Engineer: The target is the bacterial acyl-CoA thioester hydrolase YbgC: MVYHASYVAFYERARTEMLRHHHFSQQVLLAERVAFVVRKMTLEYYAPARLDDMLEVQTEITSMRGTALVFTQRIVNAENTLLNEAEVLIVCVDPLKMKPRALPKSIVAEFKQ

The starting antibody Fv, numbered sequentially along each chain, is: VH: QVQLVQSGAEVKKPGSSVKVSCKASGGSSSLPSISWVRQAPGQGLEWMGWINTYNGYTNYAQKFQGRVIITADESSNTAYMELNSLKSEDTAVYYCAKPPSNSFSIGRRPPGGEFAIWGQGTMVTVSS VL: DIVLTQTPLSLPVSLGDQASISCRSSQSLLKRNANILFHWYLQKPGQSPKLLIYKASNRASGVPDRFSGSGSGTDFTLKISRVEAEDLGVYFCSQESQSGTITFGAGTKLELK

Here is the predicted structure of the unmutated complex.
Amino acid sequence: MVYHASYVAFYERARTEMLRHHHFSQQVLLAERVAFVVRKMTLEYYAPARLDDMLEVQTEITSMRGTALVFTQRIVNAENTLLNEAEVLIVCVDPLKMKPRALPKSIVAEFKQ
Amino acid sequence: QVQLVQSGAEVKKPGSSVKVSCKASGGSSSLPSISWVRQAPGQGLEWMGWINTYNGYTNYAQKFQGRVIITADESSNTAYMELNSLKSEDTAVYYCAKPPSNSFSIGRRPPGGEFAIWGQGTMVTVSS
Amino acid sequence: DIVLTQTPLSLPVSLGDQASISCRSSQSLLKRNANILFHWYLQKPGQSPKLLIYKASNRASGVPDRFSGSGSGTDFTLKISRVEAEDLGVYFCSQESQSGTITFGAGTKLELK
């Protein structure tokens, strides 16, 4: 069985890779004085994963408001069985001041549906 | 906004191949996942397959398995669809399309199938 | 493969009419990961398709509220409360299977009487 805290790492990696794939690397974000801090994370554990399972991490930005993003994320196995689901509240901060700041317009424009 | 710009119209002979390009352009351009959909004249939409550009995995409709190759070049923000062994019934407009930018997938299956952005289409005519 | 059957294939209307388009799936489209992967598109003459409704009932960005989608299982409906000239064209339903394959309905042409 996959250790329950490992799902947190899987979800974080997926969010980081999503941003990088859209050209919001850590270096780009830092240059724009943007950092993201997890404020709240809620996980639901539906079924166990085996250590050798081929897992899919699905990631969606479901809300953008003021200084905050909400990600809805899911982990499914090769049979497309839902194993885990997370809601992640992330706050945009100025990394020099460590205070909340507005989401950059470039991020809002890129991920708005 | 991201735009998908496709290569120009092509006229091909039966038995040959075609390779259509689809370039993502615009502000914070990215090529997260690309599907290919075709439409024969006067007909409906037919999904051909897609590529997850994060990991390079592809999924093809059974009808096109063995004849279609979908690839991506992240350095140029361009996806390609190659259809081999062309027949007259392959005459169609070929579209590329992408899901909304707010979705992402790590794994074999690509992100969602709601196609928010479409290319302008590429007419491919197969005639002797 | 899941077959989507649209009715009617042609829908003559006058401007201002209410219009209703049905799409029936050959298999139940049960929720997958809390989502029904069923969508509606409009293709105007000479244009690429445009997403109208995603996940059965959500309007895509910029789609007027006169468009609404509903349904579950095998039966899905798109409604237009007051048809405008810009609404004329061909409407397609689509679905994504658990294996990740996508199929479209044959289309419904909304046209003036």
């Amino acid at each position: 069985m996959v250790y329950h805290a490992s799902y947190v790492a899987f979800y974080e990696r997926a969010r980081t890779e999503m941003l990088r794939h859209h050209h919001f690397s850590q270096q780009v974000l830092l240059a724009e004085r943007v950092a993201f801090v997890v404020r709240k994370m809620t996980l639901e554990y539906y079924a166990p994963a085996r250590l050798d399972d081929m897992l899919e991490v699905q990631t969606e930005i479901t809300s953008m408001r003021g200084t905050a993003l909400v990600f809805t994320q899911r982990i499914v196995n090769a049979e497309n069985t839902l194993l885990n689901e997370a809601e992640v509240l992330i706050v945009c901060v100025d990394p020099l001041k460590m205070k909340p700041r507005a989401l950059p317009k470039s991020i809002v424009a890129e991920f708005k549906q | 906004q991201v735009q998908l710009v496709q290569s120009g119209a092509e006229v091909k002979k039966p038995g040959s191949s075609v390779k259509v390009s689809c370039k993502a352009s615009g502000g914070s351009s990215s090529l997260p996942s690309i599907s290919w959909v075709r439409q024969a004249p006067g007909q409906g939409l037919e999904w051909m397959g897609w590529i997850n550009t994060y990991n390079g995995y592809t999924n093809y409709a059974q009808k096109f398995q063995g004849r279609v190759i979908i690839t991506a070049d992240e350095s140029s923000n361009t996806a390609y669809m190659e259809l081999n062994s062309l027949k007259s019934e392959d005459t169609a407009v070929y579209y590329c399309a992408k899901p909304p930018s707010n979705s992402f997938s790590i794994g074999r299956r690509p992100p969602g199938g709601e196609f928010a952005i479409w290319g302008q289409g590429t007419m491919v005519t197969v005639s002797s | 493969d899941i077959v989507l059957t649209q009715t009617p294939l042609s829908l003559p209307v006058s401007l201002g009419d209410q219009a209703s388009i049905s799409c029936r799936s050959s298999q139940s489209l049960l929720k997958r990961n809390a989502n029904i992967l069923f969508h509606w598109y409009l293709q105007k003459p000479g244009q690429s398709p445009k997403l109208l409704i995603y996940k059965a009932s959500n309007r895509a960005s910029g789609v007027p509220d006169r468009f609404s989608g509903s349904g579950s299982g095998t039966d899905f409906t798109l409604k237009i409360s007051r048809v405008e000239a810009e609404d004329l064209g061909v409407y397609f339903c689509s679905q994504e299977s658990q294996s990740g394959t996508i199929t479209f309905g044959a289309g419904t042409k909304l046209e003036l009487k």

Where does it sit?

Analyst: All structures and outcomes here are computed predictions, not measurements. The heavy CDR-H3 loop runs along a target strand, with heavy N102, F104 and I106 making backbone hydrogen bonds to target I61, T59 and V57. Heavy F104 and Y54 rest against the helix carrying target E17 and H21. Heavy R109 forms a salt bridge with target E56, and light K55 with target E60.

Engineer: What happens with heavy S29H, Y54R and F104E plus light R32K?

Analyst: The candidate ranks far lower and has no reliable pose. It replaces both aromatic rings at target E17 and H21 with charges. Glutamate would plausibly suit neither acidic E17 nor nonpolar M18, though no mutation is isolated.

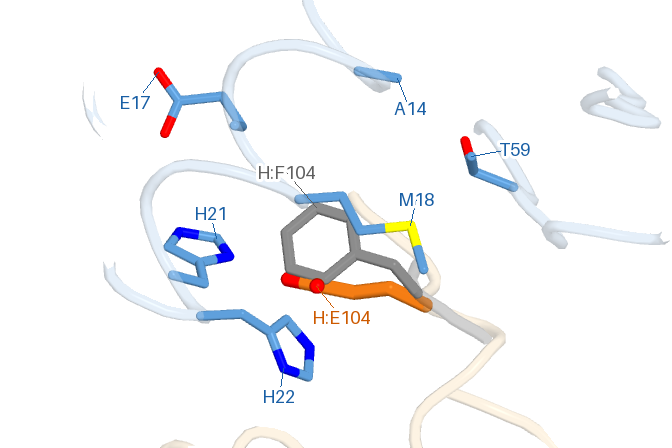
Heavy F104E near target E17, M18 and H21, with the old side chain gray, the new one orange and target residues blue. Dashes in these pictures mark polar contacts in a single prediction; the text follows the consensus of the predictions, so the two can differ.

Engineer: And heavy S30A, S101R, N102S and S103N?

Analyst: They are predicted to weaken binding greatly, leaving the placement uncertain. Heavy S101 and N102 hydrogen-bond to the backbone of target E110 and I61, and changing their lengths may put those bonds out of reach.

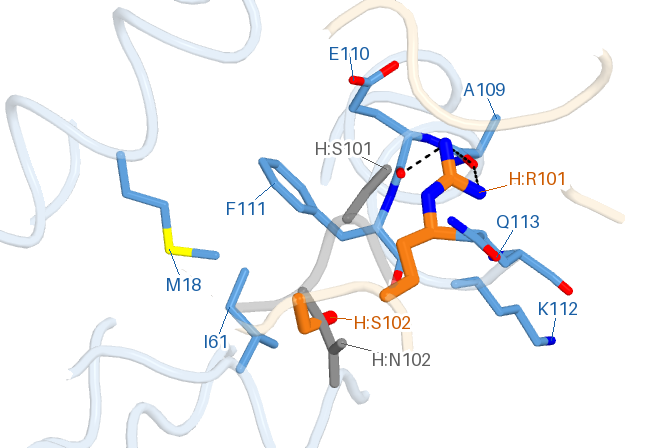
Heavy S101R and N102S near target I61, E110 and Q113.

Engineer: What about heavy F104Y with I106P?

Analyst: The pair is computed to be very unfavorable, with no dependable pose. Proline lacks the backbone NH that can pair with target V57, and tyrosine adds a hydroxyl near target M18. Either could be responsible.

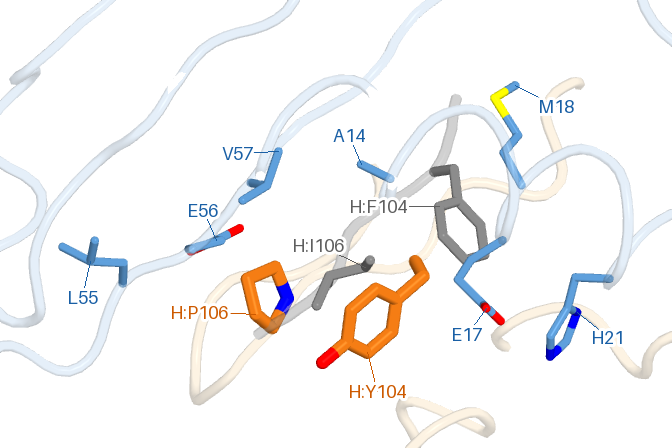
Heavy F104Y and I106P laid onto the parent's pose, near target A14, M18 and V57.

Engineer: How do heavy P32L and R109G fare with light N35L and I36L?

Analyst: They rank lower, and the pose is unresolved. Glycine cannot make the bonds from heavy R109 to target E56, A78 and N80, but any of the mutations could contribute.

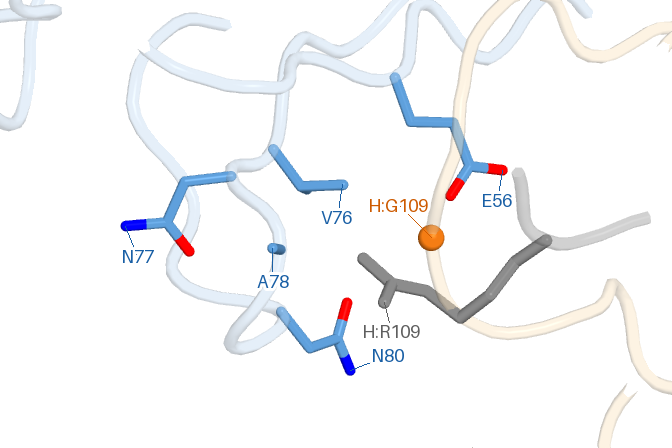
Heavy R109G near target E56, A78 and N80.

Engineer: And heavy P32K with light Y54W?

Analyst: They are predicted to destabilize the complex severely, with no clear placement. Neither original residue has a steady target contact, so the contacts do not explain it. The starting design remains the parent sequence.

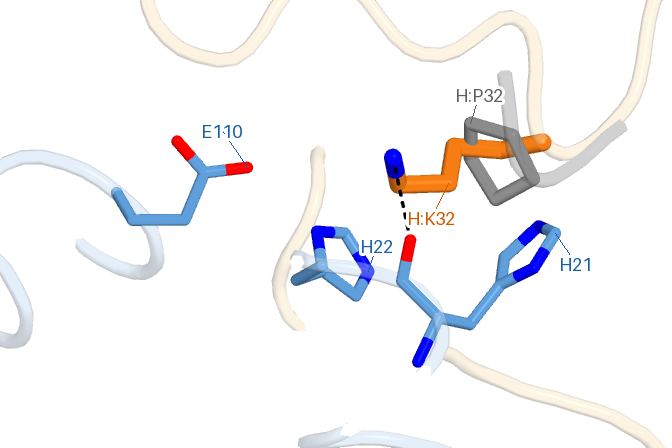
Heavy P32K near target H21, H22 and E110.

Engineer: What does light I36L do alone?

Analyst: The modelled interface improves, and this becomes the parent sequence. Isoleucine makes no lasting contact, whereas leucine lies against target R74. Branching farther from the backbone may help it reach the arginine's hydrocarbon stem. Heavy R108 and light N33 also gain hydrogen bonds to target E56 and N80, although light K55 now sits near the like-charged R74.

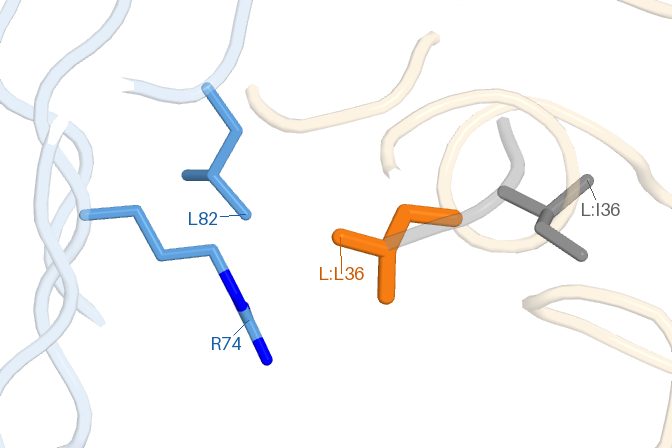
Light I36L near target R74 and L82, with the old binder laid onto the new pose.

Engineer: What about heavy F104I?

Analyst: It ranks lower. Isoleucine keeps the backbone bond to target T59 and the packing with M18 and H21, but loses E17. New contacts with target F111 and L82 elsewhere do not compensate, suggesting that the broad ring covers this helix better.

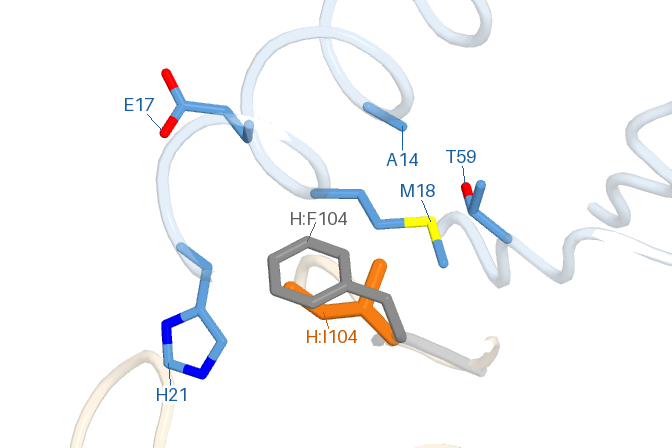
Heavy F104I near target E17, M18, H21 and T59.

Engineer: And heavy S30E, S103D and P111W with light N33V?

Analyst: The modelled interface deteriorates sharply, and no trustworthy pose emerges. The new acids would sit near target E110 and E60, where repulsion is plausible. Valine also cannot make light N33's side-chain hydrogen bonds at target N80, and tryptophan may crowd target Q58.

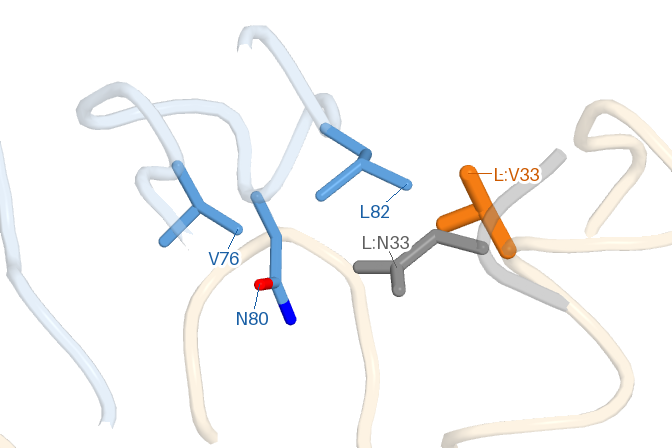
Light N33V laid onto the parent's pose, near target V76, N80 and L82.

Engineer: How about heavy S28W with light L30M?

Analyst: This is computed to be strongly unfavorable. Tryptophan settles against target S106 and E110, where serine only grazes E110, while methionine loses a faint contact with target N80. Heavy R108, heavy R109 and light R32 lose contacts with target E56, N80 and Y46, so the added bulk may come at a cost elsewhere.

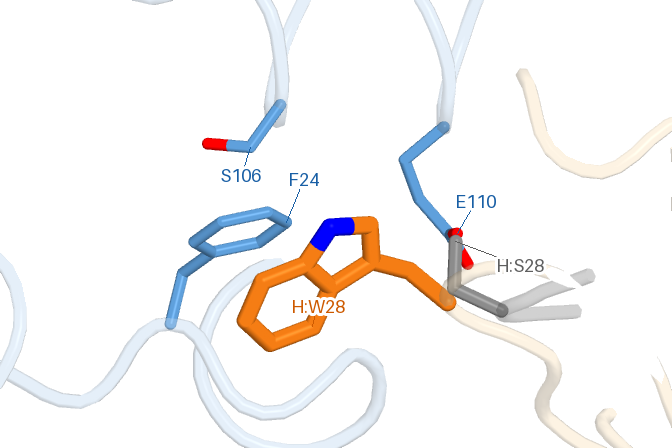
Heavy S28W near target F24, S106 and E110.

Engineer: And heavy S28G?

Analyst: It is predicted to weaken binding. The light touch on target E110 disappears. That loss is a thin explanation, and glycine may also loosen the loop.

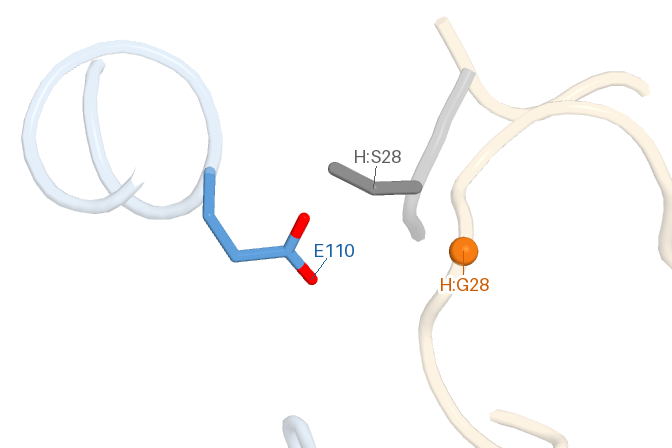
Heavy S28G near target E110.

Engineer: What does heavy S105P do?

Analyst: It ranks much lower, without a settled pose. Serine only brushes target V57 and Q58, but it lies between residues that pair with the target strand. Proline probably distorts that stretch of backbone.

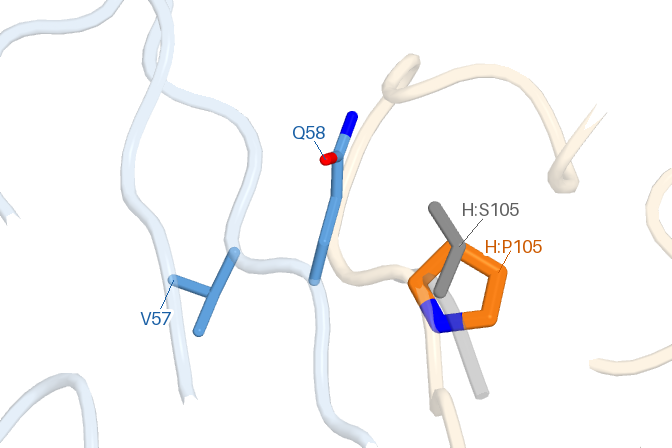
Heavy S105P laid onto the parent's pose, near target V57 and Q58.

Engineer: What about heavy P32G, S103L and R109G with light E96P?

Analyst: Together they are predicted to stabilize the complex, and they enter the parent sequence. Heavy L103 lies against target E60, which serine hardly reaches, and heavy G32 skims target H21. Heavy S101 and S105 gain hydrogen bonds to target E110 and E56. Meanwhile, heavy R109's salt bridge and several bonds to target N80, including light E96's, disappear. That salt bridge is dispensable in this setting, but no single mutation can take the credit.

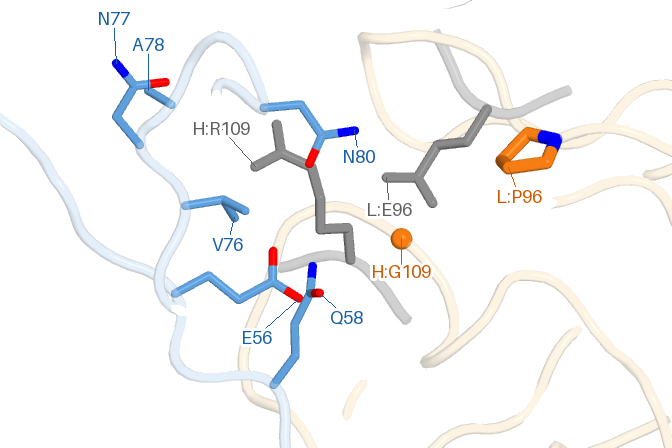
Heavy R109G and light E96P near target E56, A78 and N80.

Engineer: And heavy S28Y and S101T with light Y54D and K55Y?

Analyst: The modelled interface deteriorates badly. The pose shifts, and none of these positions keeps a steady contact. Heavy S101's bond to target E110, light Y54's packing with target Q113 and light K55's salt bridge to target E60 all go, so the cause cannot be narrowed down.

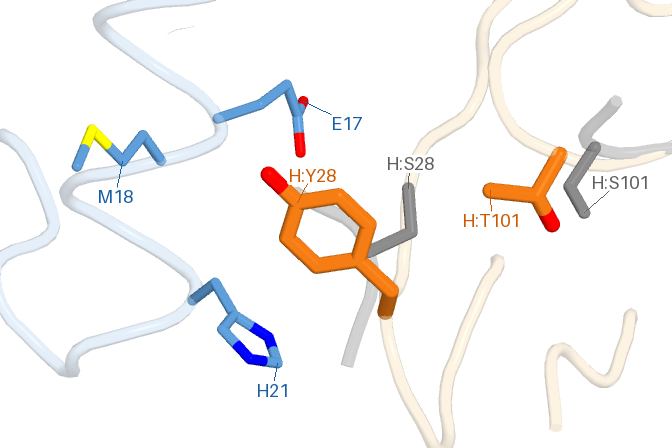
Heavy S101T and S28Y with target E17, M18 and H21, the old binder laid onto the new pose.

Engineer: How does heavy E114R fare with light N33L?

Analyst: The pair is computed to be favorable and is carried forward. Asparagine only grazes target L82, while leucine nestles against both V76 and L82, a nonpolar match. Heavy R114 makes only glancing contact with target E60 and Q113. Light R32 gains a salt bridge to target E85, and light Q98 meets target N80.

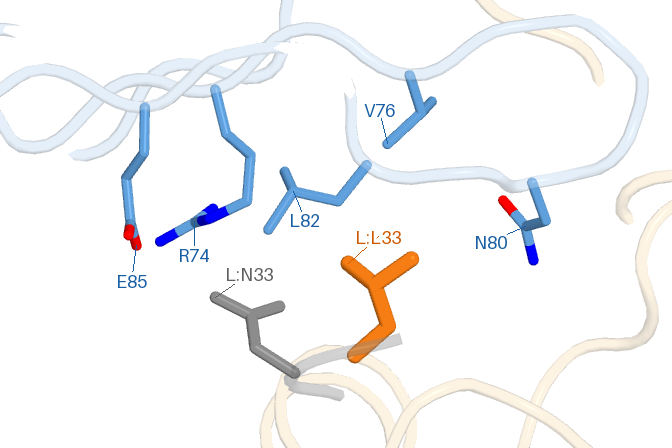
Light N33L near target V76, L82 and E85.

Engineer: And heavy R114F?

Analyst: It ranks about the same, so the parent sequence stays. Phenylalanine has no steady contact, and hydrogen bonds from heavy S101 and N102 to target H22 and Q113 drop out. The arginine's charge appears to matter little.

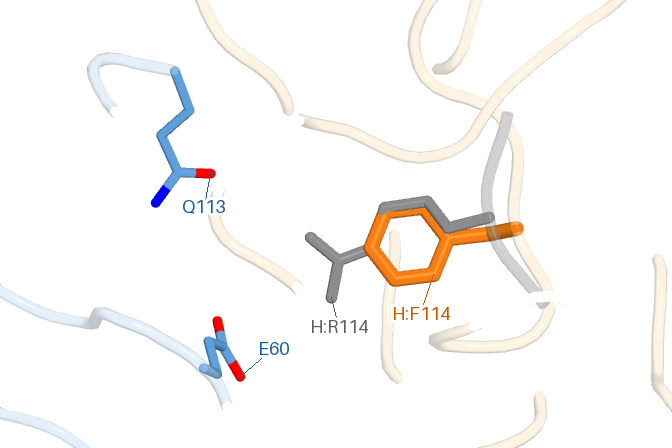
Heavy R114F near target E60 and Q113.

Engineer: What about heavy S30A, G32S, R108K and R114G?

Analyst: They are predicted to weaken binding substantially. Alanine loses heavy S30's hydrogen bond to the backbone of target H21, while the other positions have only marginal contacts before or after. Heavy S101, N102 and S105 also lose contacts, and gains at heavy P100 and I106 do not offset them. The missing hydroxyl is one possible cause.

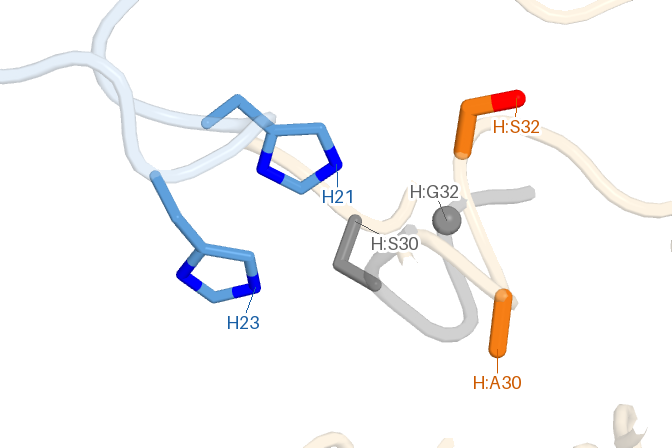
Heavy S30A and G32S near target H21 and H23.

Engineer: And light L33N?

Analyst: The reversion ranks lower. Asparagine keeps target L82 but loses V76, and light Q98 leaves target N80, despite new contacts from light L30 and R32. This isolates the leucine's contribution, probably its better coverage of the nonpolar patch.

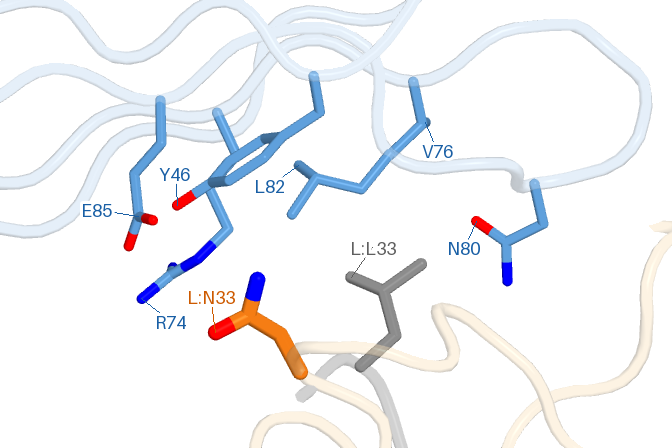
Light L33N near target V76, N80 and L82.

Engineer: Which design comes out best overall?

Analyst: The one with heavy P32G, S103L, R109G and E114R and light N33L, I36L and E96P. It ranks far higher than the start, and its interface is predicted with confidence. Its sequence is: VH: QVQLVQSGAEVKKPGSSVKVSCKASGGSSSLGSISWVRQAPGQGLEWMGWINTYNGYTNYAQKFQGRVIITADESSNTAYMELNSLKSEDTAVYYCAKPPSNLFSIGRGPPGGRFAIWGQGTMVTVSS VL: DIVLTQTPLSLPVSLGDQASISCRSSQSLLKRLANLLFHWYLQKPGQSPKLLIYKASNRASGVPDRFSGSGSGTDFTLKISRVEAEDLGVYFCSQPSQSGTITFGAGTKLELK

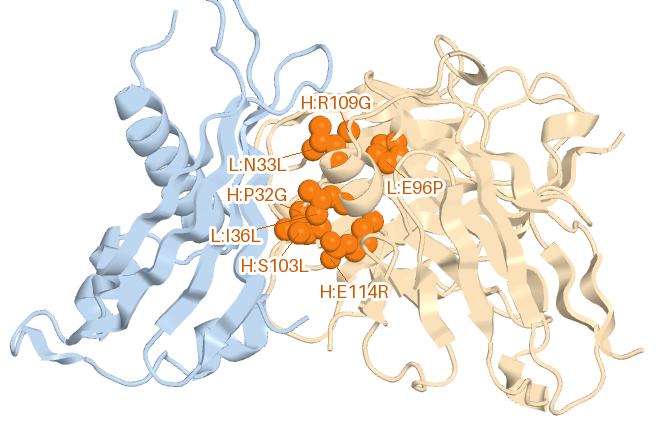
The final complex, with the target pale blue, the binder pale orange and side chains that differ from the start as orange spheres.

Engineer: What does this target want from a binder?

Analyst: The predictions favor a heavy loop that pairs with the target strand at T59 and I61, with phenylalanine at heavy 104 covering target E17, M18 and H21. They also favor leucine at light 33 against target V76 and L82, and at light 36 against target R74. Single mutations support these side-chain choices.

With less direct evidence, they favor small polar residues at heavy 28, 30, 101, 102 and 105 for hydrogen bonding, heavy Y54 at the helix, and heavy L103 against target E60. Positive charges at light 32 and 55 complement target E85 and E60.

Avoid proline at heavy 105, glycine at heavy 28 and isoleucine at heavy 104. Bulky rings at heavy 28 and new acids facing the target's glutamates are also suspect, though they appear only alongside other mutations.